# Nanobody substitutions against a SirA-like domain

The target is a bacterial SirA-like domain-containing protein, possibly represented here by a single domain. Its site combines a strand, an adjoining loop and one face of a helix.

Target sequence: MHDASTPVQNLAPDEVFDVRGETCPFPAMYSQRKLKKLPAGRVIEILIDHPPAAEETVPGICAEKNWPYHSVKEDGYWRIKVFKTHP

Starting nanobody: QVQLQESGGGLVQAGGSLRLSCTASGRTFLSGAMGWFRQAPGKEREFVATVNDIAESTDYADSVKGRFTISRDNAKNTVYLQMNSLKPEDTAVYYCAASAGLRITLGGPDNYWGQGTQVTVSS

A model of the two together, with the target as the first chain:
């Protein structure tokens, strides 16, 4: 479905997962659980207004798993696109 | 793309029980919220119950707590609503709903709805 040669920021997301408004520790915990349950081959966009989850937890998971990701800081939150290329 | 199919509605006398089922079909895995809303004639659609495998939680409208039980079978992509001690006030069309997110919101993006099943509780 998704072209592996396309930069992740240019891929259309298959789903959007919004954890804005959730209090610590739930943004990080829910994002981690969602990424674990997401099928391989999917692109997800996660909306987070909690800085540790947005700047550390989600990027850390992607870096450890070698999943491409792109984070954009909006006004008051981050929009993080993740390509779950493998389990 | 997800399609939701409800079953189990019908006519029952007050004090009786019904069990509603809703099966999600399609190739898209759904992790998030599944639940039930209902709409009685002349009223707005209202929340009944939800189960969420991301938050690992259930929630109920106050009017059904203690009488209704929601459960989910992820292997079958099916959510159930066990409705006990039914009252005439429970008469409504019951809609199955699903979302990839944390909660199901009316008019929200990525929400899926069934066509509804009628539950009629006679006195």
């Amino acid at each position: 479905m998704h072209d592996a040669s396309t930069p992740v920021q240019n891929l259309a997301p298959d789903e959007v997962f919004d954890v804005r408004g959730e209090t610590c520790p739930f943004p990080a915990m829910y994002s981690q659980r969602k990424l674990k349950k997401l099928p391989a081959g999917r692109v997800i966009e996660i909306l987070i207004d909690h800085p540790p989850a947005a700047e550390e937890t989600v990027p850390g998971i992607c870096a450890e798993k070698n999943w491409p990701y792109h984070s954009v800081k909006e006004d008051g939150y981050w929009r993080i696109k993740v390509f779950k290329t493998h389990p | 793309q997800v399609q939701l199919q409800e079953s189990g509605g019908g006519l029952v006398q007050a004090g009786g029980s019904l069990r509603l089922s809703c099966t999600a079909s399609g190739r898209t895995f759904l992790s998030g919220a599944m639940g039930w809303f209902r709409q009685a004639p002349g009223k707005e659609r209202e929340f009944v119950a939800t189960v969420n495998d991301i938050a690992e939680s259930t929630d109920y409208a106050d009017s059904v707590k203690g009488r209704f039980t929601i459960s989910r079978d992820n292997a079958k992509n099916t959510v159930y609503l066990q409705m006990n001690s039914l009252k005439p006030e429970d008469t409504a069309v019951y809609y199955c709903a699903a979302s990839a997110g944390l909660r199901i919101t009316l008019g929200g993006p990525d929400n899926y709805w069934g066509q509804g099943t009628q539950v009629t509780v006679s006195s």

Residues are numbered sequentially along each chain, without an antibody numbering scheme. Every structure and binding outcome here is computed, not measured.

The nanobody's CDR2 loop initially rests against target Phe17 and helix residues Tyr30, Arg33, Lys34 and Lys37, with CDR1 alongside and CDR3 reaching toward Glu22. Each round modifies the baseline, the best design so far. Substituted residues belong to the nanobody, and their partners to the target.

## The helix face and its borders

Round 1 combines T28I, I54V and R103L. Thr28 grazes Arg42, Ile54 lies against Phe17 and the helix, and Arg103 forms a salt bridge with Glu22. The modeled substitutions appear to impair binding severely. The pose shifts: Ile28 meets Glu15 and Val16, Val54 misses Lys37, and Leu103 has no steady partner. Losing the salt bridge may contribute.

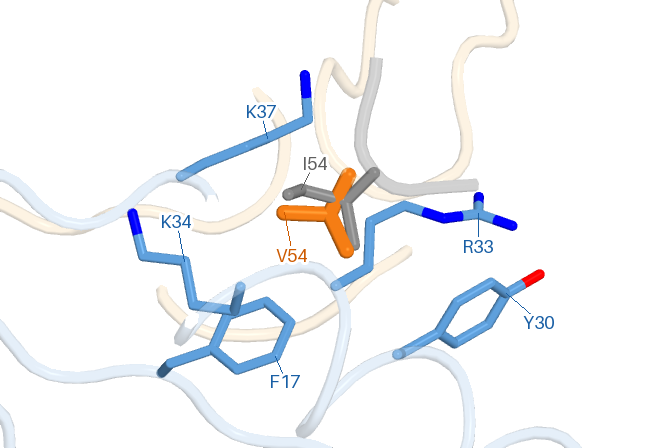
I54V beside target Phe17, Tyr30 and Lys37, with the old side chain gray, the new one orange and target residues blue. Dashes in these pictures mark polar contacts in a single prediction; the discussion ignores those that don't recur across predictions.

Round 2 tries F29L, S31A and A55L. Phe29 brushes Pro39, Ser31 touches Lys37 and hydrogen-bonds to Lys34 through backbone, and Ala55 rests on Tyr30. The variant is predicted to lower affinity sharply. It docks differently, with Leu29 free, Ala31 skimming Met29 and Leu55 against Glu64. Leucine may be too bulky beside Tyr30.

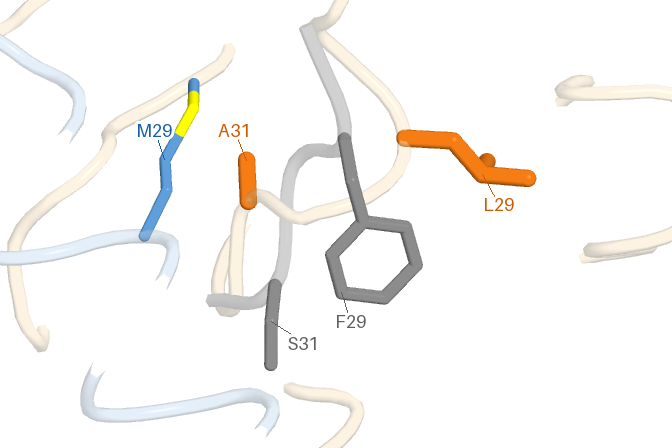
S31A and F29L with target Met29, the old binder overlaid on the new pose.

Round 3 makes D110F, replacing a CDR3 aspartate that only skims Val16. The complex is expected to bind less tightly than the baseline. Phe110 finds no lasting partner, and the pose shifts, separating nanobody Ser31 from the helix. The local contacts do not explain why.

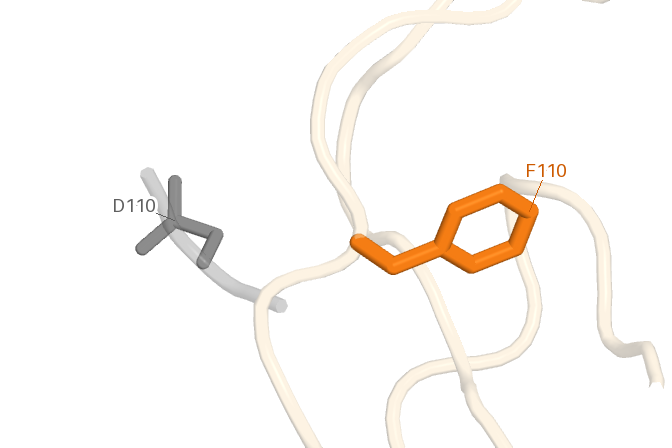
D110F, with the old binder overlaid on the new pose and no target residue close enough to draw.

## The strand edge and neighboring contacts

Round 4 introduces G101K at a CDR3 glycine in faint contact with Phe17. Per the model, binding moves upward, and this becomes the baseline. Lys101 packs against Asp18 and forms a salt bridge with it, despite the like charge of target Arg20 nearby. The pose shifts, and nanobody Phe29 and Ser31 now pair backbone to backbone with the target around Val16. The gain belongs to this substitution, probably through both charge pairing and the repositioning.

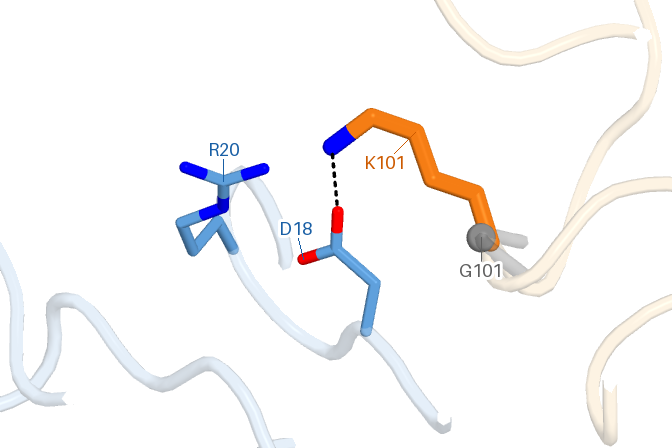
G101K near target Asp18 and Arg20, the old binder overlaid on the new pose.

Round 5 combines S31D, K101Q and L102P. Ser31 now contacts Glu15, Val16, Phe17 and Lys34, Lys101 pairs with Asp18, and Leu102 lies against Phe17, Glu22 and Tyr30. The variant is predicted to be a much weaker binder, and no reliable pose emerges. Each change is suspect: aspartate brings negative charge toward Glu15, glutamine cannot form a salt bridge, and proline constrains the backbone.

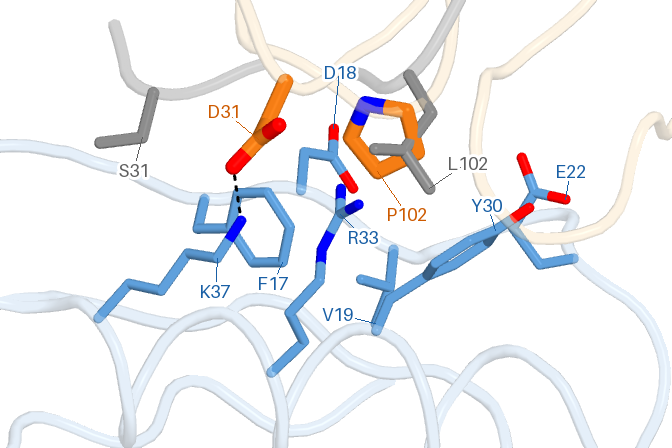
L102P and S31D with target residues including Phe17, Asp18 and Tyr30.

Round 6 pairs D53N with D110E. Asp53 has a backbone hydrogen bond to Lys37, while Asp110 has no steady partner. In the model, the pair appears to impair binding. Asn53 loses the Lys37 contact and Glu110 merely brushes Arg20. Removing negative charge near the basic helix is one possible cause.

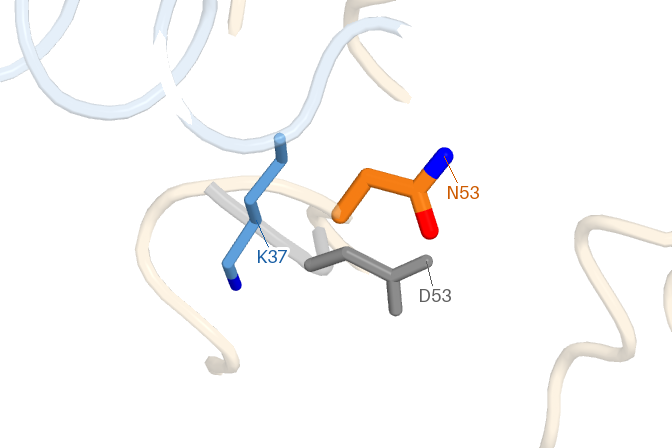
D53N beside target Lys37.

Round 7 tests G32E and I54L. Gly32 lightly touches Val16 and Phe17, while Ile54 packs against Phe17, Tyr30, Arg33 and Lys34. Predicted affinity falls steeply. Leu54 keeps those partners, and Glu32 gains Phe17 packing and a salt bridge to Lys34, but CDR1 loses its backbone bonds to Val16. The added side chain may pry the loop off the strand, at a cost the salt bridge cannot repay.

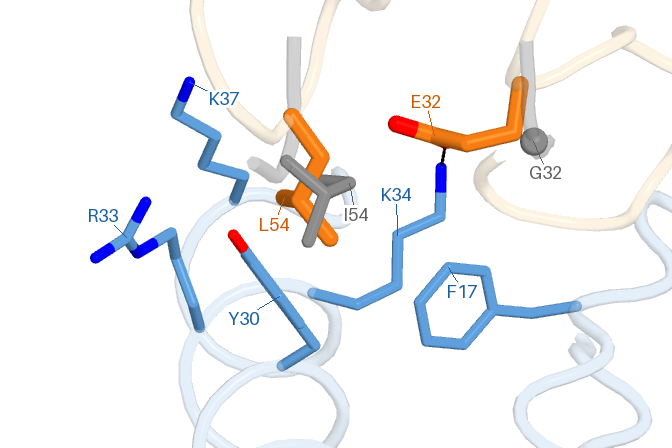
I54L and G32E with target Phe17, Tyr30, Arg33 and Lys34.

Round 8 makes A55V, where alanine rests on Tyr30. The modeled complex binds less tightly than the baseline. Val55 still touches Tyr30, and nanobody Glu56 even gains a salt bridge to Lys37. These contacts leave the loss unexplained, though a branched side chain may fit poorly here.

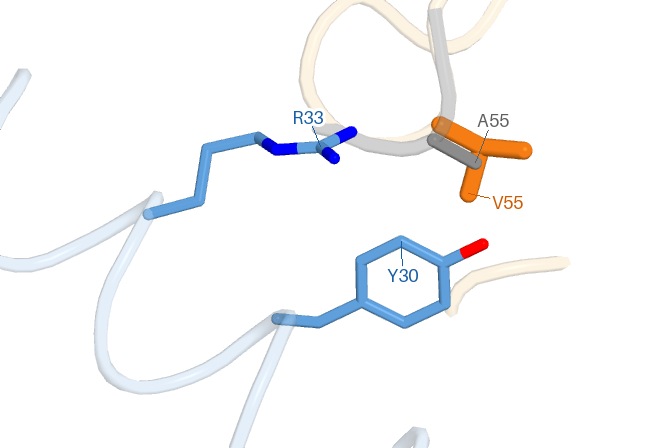
A55V near target Tyr30 and Arg33.

Round 9 brings together S31H, I54L and D110E. Ser31 sits between strand and helix, Ile54 covers Phe17 and the helix face, and Asp110 remains unpartnered. Computed binding moves far downward, leaving no dependable pose. Histidine may crowd the strand, although both other substitutions have also appeared in variants predicted to be weaker.

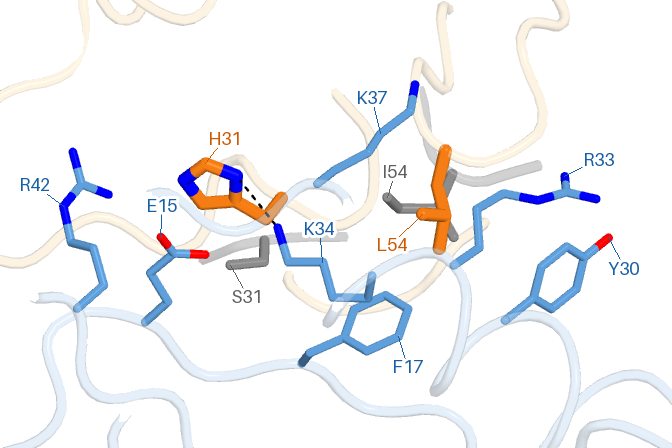
I54L and S31H with target Glu15, Phe17, Tyr30 and Lys34.

## Around target Phe17 and Tyr30

Round 10 pairs F29I with L102V. Phe29 makes backbone bonds to Asp14 and Val16, and Leu102 contacts Phe17, Glu22 and Tyr30. The variant is predicted to be a stronger binder and becomes the baseline, carrying both substitutions forward. Ile29 retains the backbone bonds and adds packing against Glu15. Val102 keeps leucine's partners, adds Val19 and bonds backbone to backbone with Asp18. Both residues are beta-branched, which favors an extended backbone and may suit strand pairing, but their contributions cannot be separated.

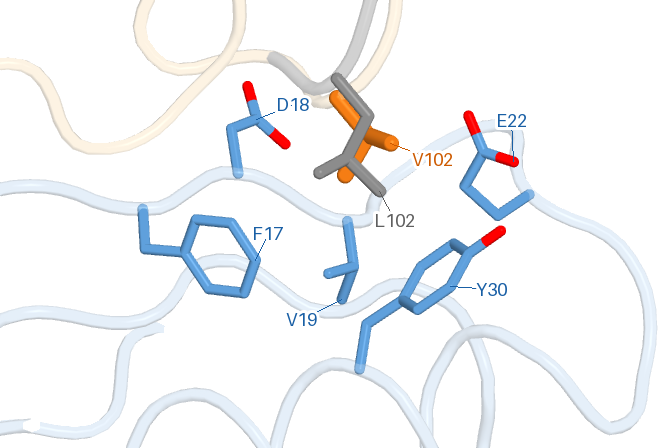
L102V among target Phe17, Asp18, Val19, Glu22 and Tyr30.

Round 11 tries I54N and A100N. Ile54 occupies the patch around Phe17 and Tyr30, while Ala100 touches Val16 and pairs with the Asp18 backbone. The modeled changes appear to impair binding greatly. Asn100 preserves alanine's contacts, but Asn54 retains only Arg33, and nanobody Ala55 leaves Tyr30. A polar amide is probably a poor cover for these aromatic rings.

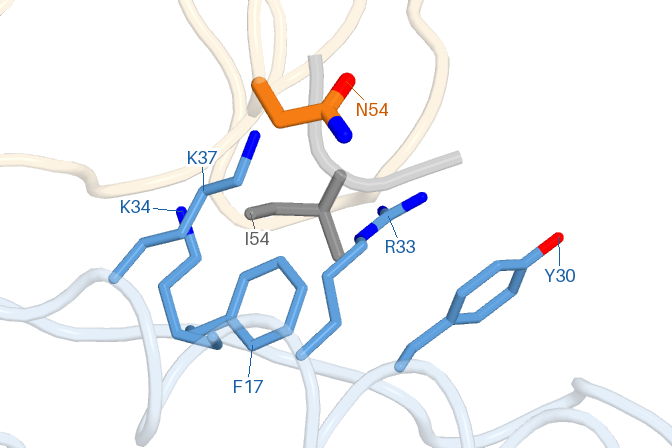
I54N with target Phe17, Tyr30, Arg33 and Lys34.

Round 12 combines T28E and V102M. Thr28 lies against Glu15 and Val16, and Val102 spans Phe17, Val19, Glu22 and Tyr30. The variant is predicted to lower affinity. Glu28 only skims the stretch from Pro13 to Val16, perhaps repelled by its acidic residues. Met102 keeps the packing but loses the Asp18 backbone bond.

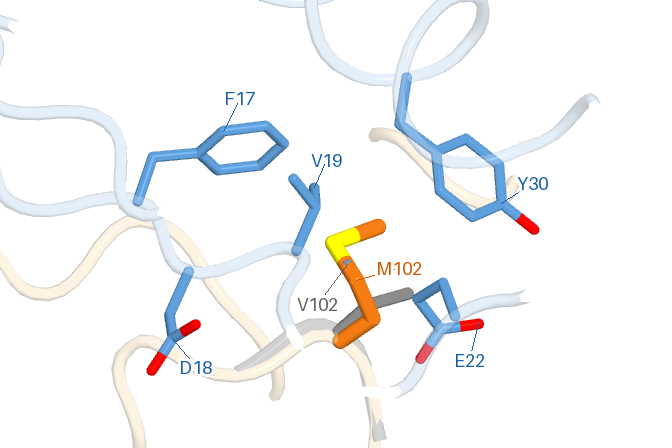
V102M with target Phe17, Asp18, Val19 and Tyr30.

Round 13 makes S31Y and A100L, at residues whose backbones pair with Val16 and Asp18, respectively. The complex is expected to bind far less tightly than the baseline. Leu100 keeps alanine's contacts, but Tyr31 only grazes Lys34, and nanobody Ile29 and Val102 lose backbone bonds to the strand. Added bulk likely holds the chains apart.

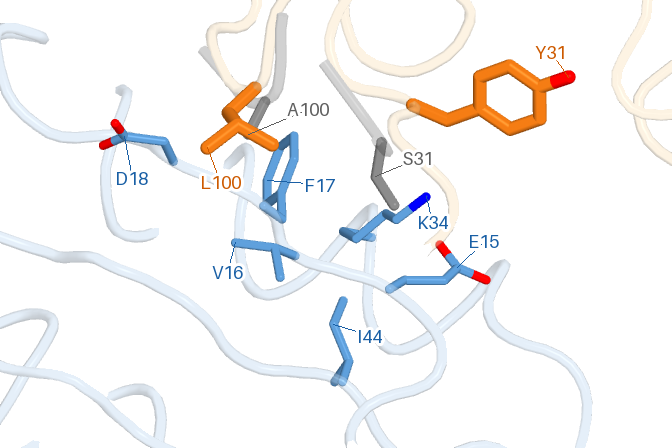
S31Y and A100L with target Val16, Phe17, Asp18 and Lys34.

Round 14 pairs I54M with R103Y. Ile54 covers Phe17 and the helix, and Arg103 forms its salt bridge with Glu22. Per the model, binding moves neither up nor down appreciably, so the baseline stands. Met54 retains isoleucine's partners, while Tyr103 packs against Glu22 and hydrogen-bonds to Tyr30. These contacts may offset the loss of both the salt bridge and the backbone bond from nanobody Val102 to Asp18.

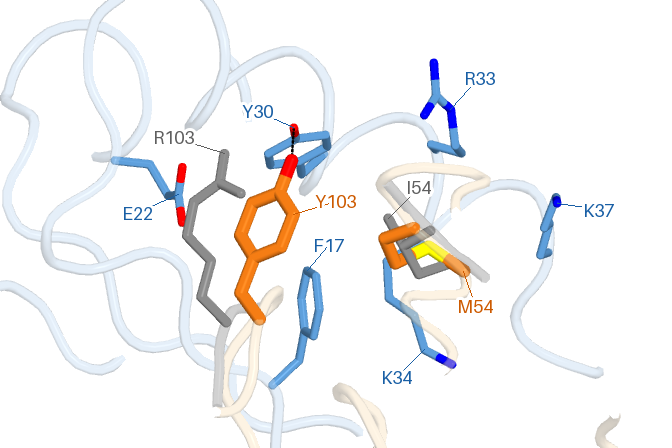
I54M and R103Y with target Phe17, Glu22, Tyr30 and Arg33.

## The strand from Glu15 to Asp18

Round 15 combines S31E, I54W and K101L. Ser31 hydrogen-bonds to Glu15, Ile54 sits against Phe17 and the helix, and Lys101 pairs with Asp18. The variant is predicted to be a far weaker binder, with no trustworthy pose. Repulsion from Glu15, crowding by tryptophan and the missing salt bridge are all plausible causes.

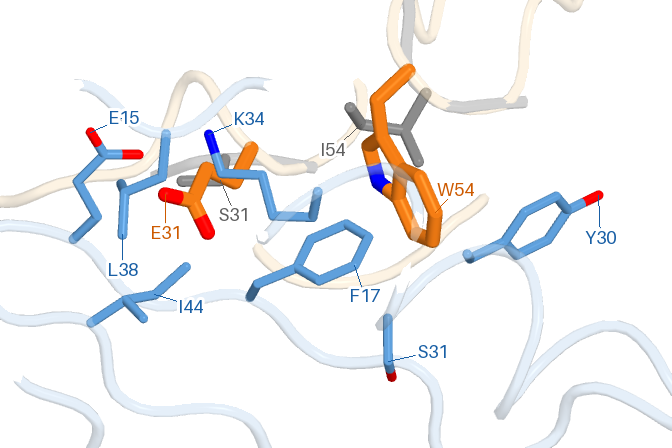
I54W and S31E with target Glu15, Phe17, Tyr30 and Lys34, the variant overlaid on the earlier design's pose.

Round 16 tests A100L and R103G. Ala100 contacts Val16 and Asp18, and Arg103 engages Glu22. The modeled pair appears to impair binding severely, and the nanobody cannot be placed with confidence. Leucine may crowd the strand, while glycine removes the side chain facing Glu22 and could loosen CDR3.

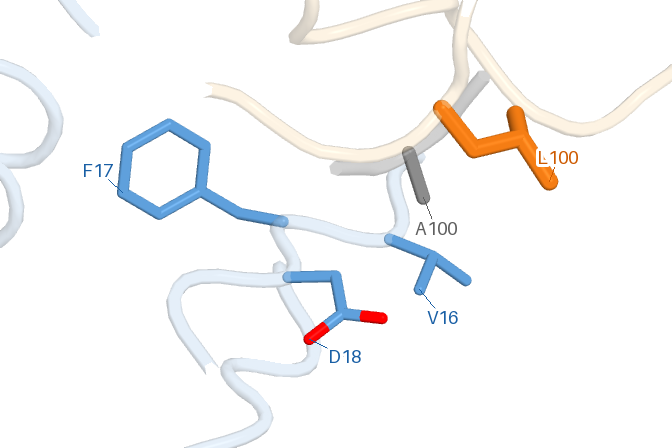
A100L beside target Val16, Phe17 and Asp18.

Round 17 brings together S31A, K101R and P109E. Ser31 contacts Glu15, Val16, Phe17 and Lys34, Lys101 pairs with Asp18, and Pro109 has no steady partner. The variant is predicted to enhance affinity, and all three substitutions enter the baseline. Ala31 gives up the Glu15 hydrogen bond but keeps the other contacts, suggesting that small size matters more than the hydroxyl. Arg101 preserves the salt bridge and adds packing against Arg20, as flat guanidinium groups can despite like charges. Glu109 makes no lasting contact, and no single substitution can be credited.

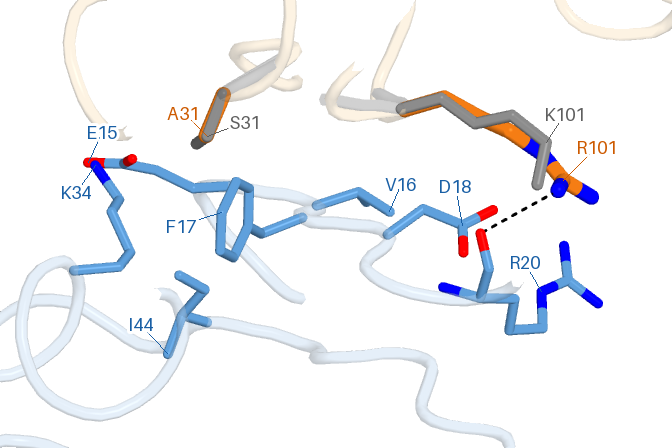
S31A and K101R with target Val16, Phe17, Asp18, Arg20 and Lys34.

Round 18 pairs A55L with A100W, replacing alanines that rest on Tyr30 and Val16, respectively. The complex is expected to bind much less tightly than the baseline, and no convincing pose is found. Either position may lack room, consistent with the earlier enlargements at both.

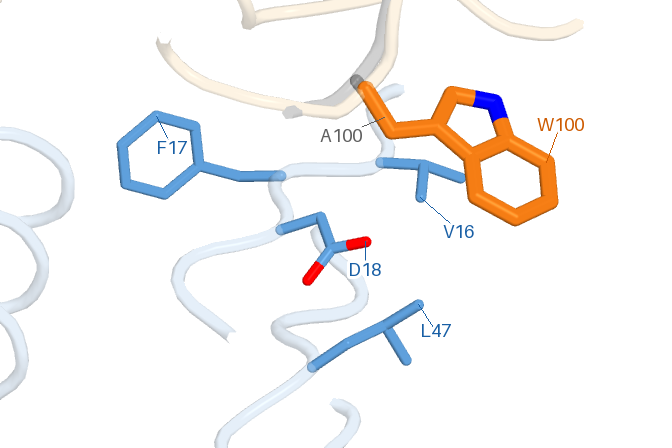
A100W with target Val16, Phe17, Asp18 and Leu47.

## What the target wants

The best design comes from round 17 and carries F29I, S31A, G101R, L102V and P109E relative to the start. Its interface is modeled with confidence, and its predicted binding is far better than the starting nanobody's.

Best design: QVQLQESGGGLVQAGGSLRLSCTASGRTILAGAMGWFRQAPGKEREFVATVNDIAESTDYADSVKGRFTISRDNAKNTVYLQMNSLKPEDTAVYYCAASARVRITLGGEDNYWGQGTQVTVSS

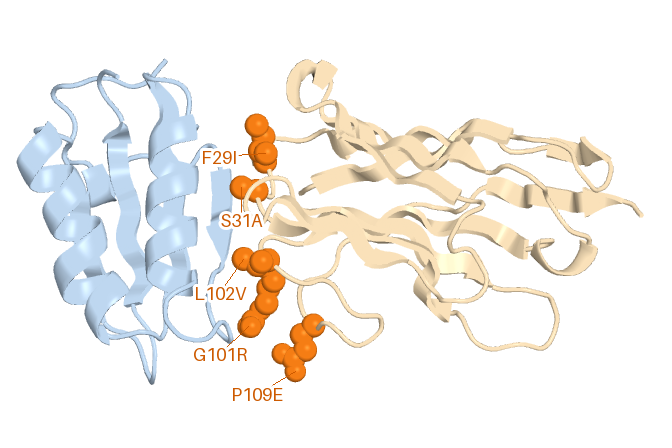
The whole final complex, with the target pale blue, the binder pale orange and side chains that differ from the start as orange spheres.

The predictions favor backbone pairing along the target's strand edge: nanobody positions 29 and 31 with the Asp14 to Val16 stretch, and positions 100 and 102 with Asp18. Isoleucine at 29 and valine at 102 suit this arrangement, as do small residues at 31, 32 and 100.

They also favor lysine or arginine at 101, facing target Asp18, the one gain isolated by a single substitution. Target Phe17 and Tyr30 are best covered by a medium hydrophobic residue at 54, isoleucine or possibly methionine, with alanine at 55. Position 103 appears to need a side chain that engages target Glu22, either arginine or perhaps tyrosine.

The predictions argue against bulk at 31, 32, 55 and 100, acidic residues at 28 or 31 near target Glu15, asparagine at 54 and phenylalanine at 110. Most of these warnings come from combined substitutions and remain tentative, but they suggest that an added contact is worth little if it disturbs the strand pairing.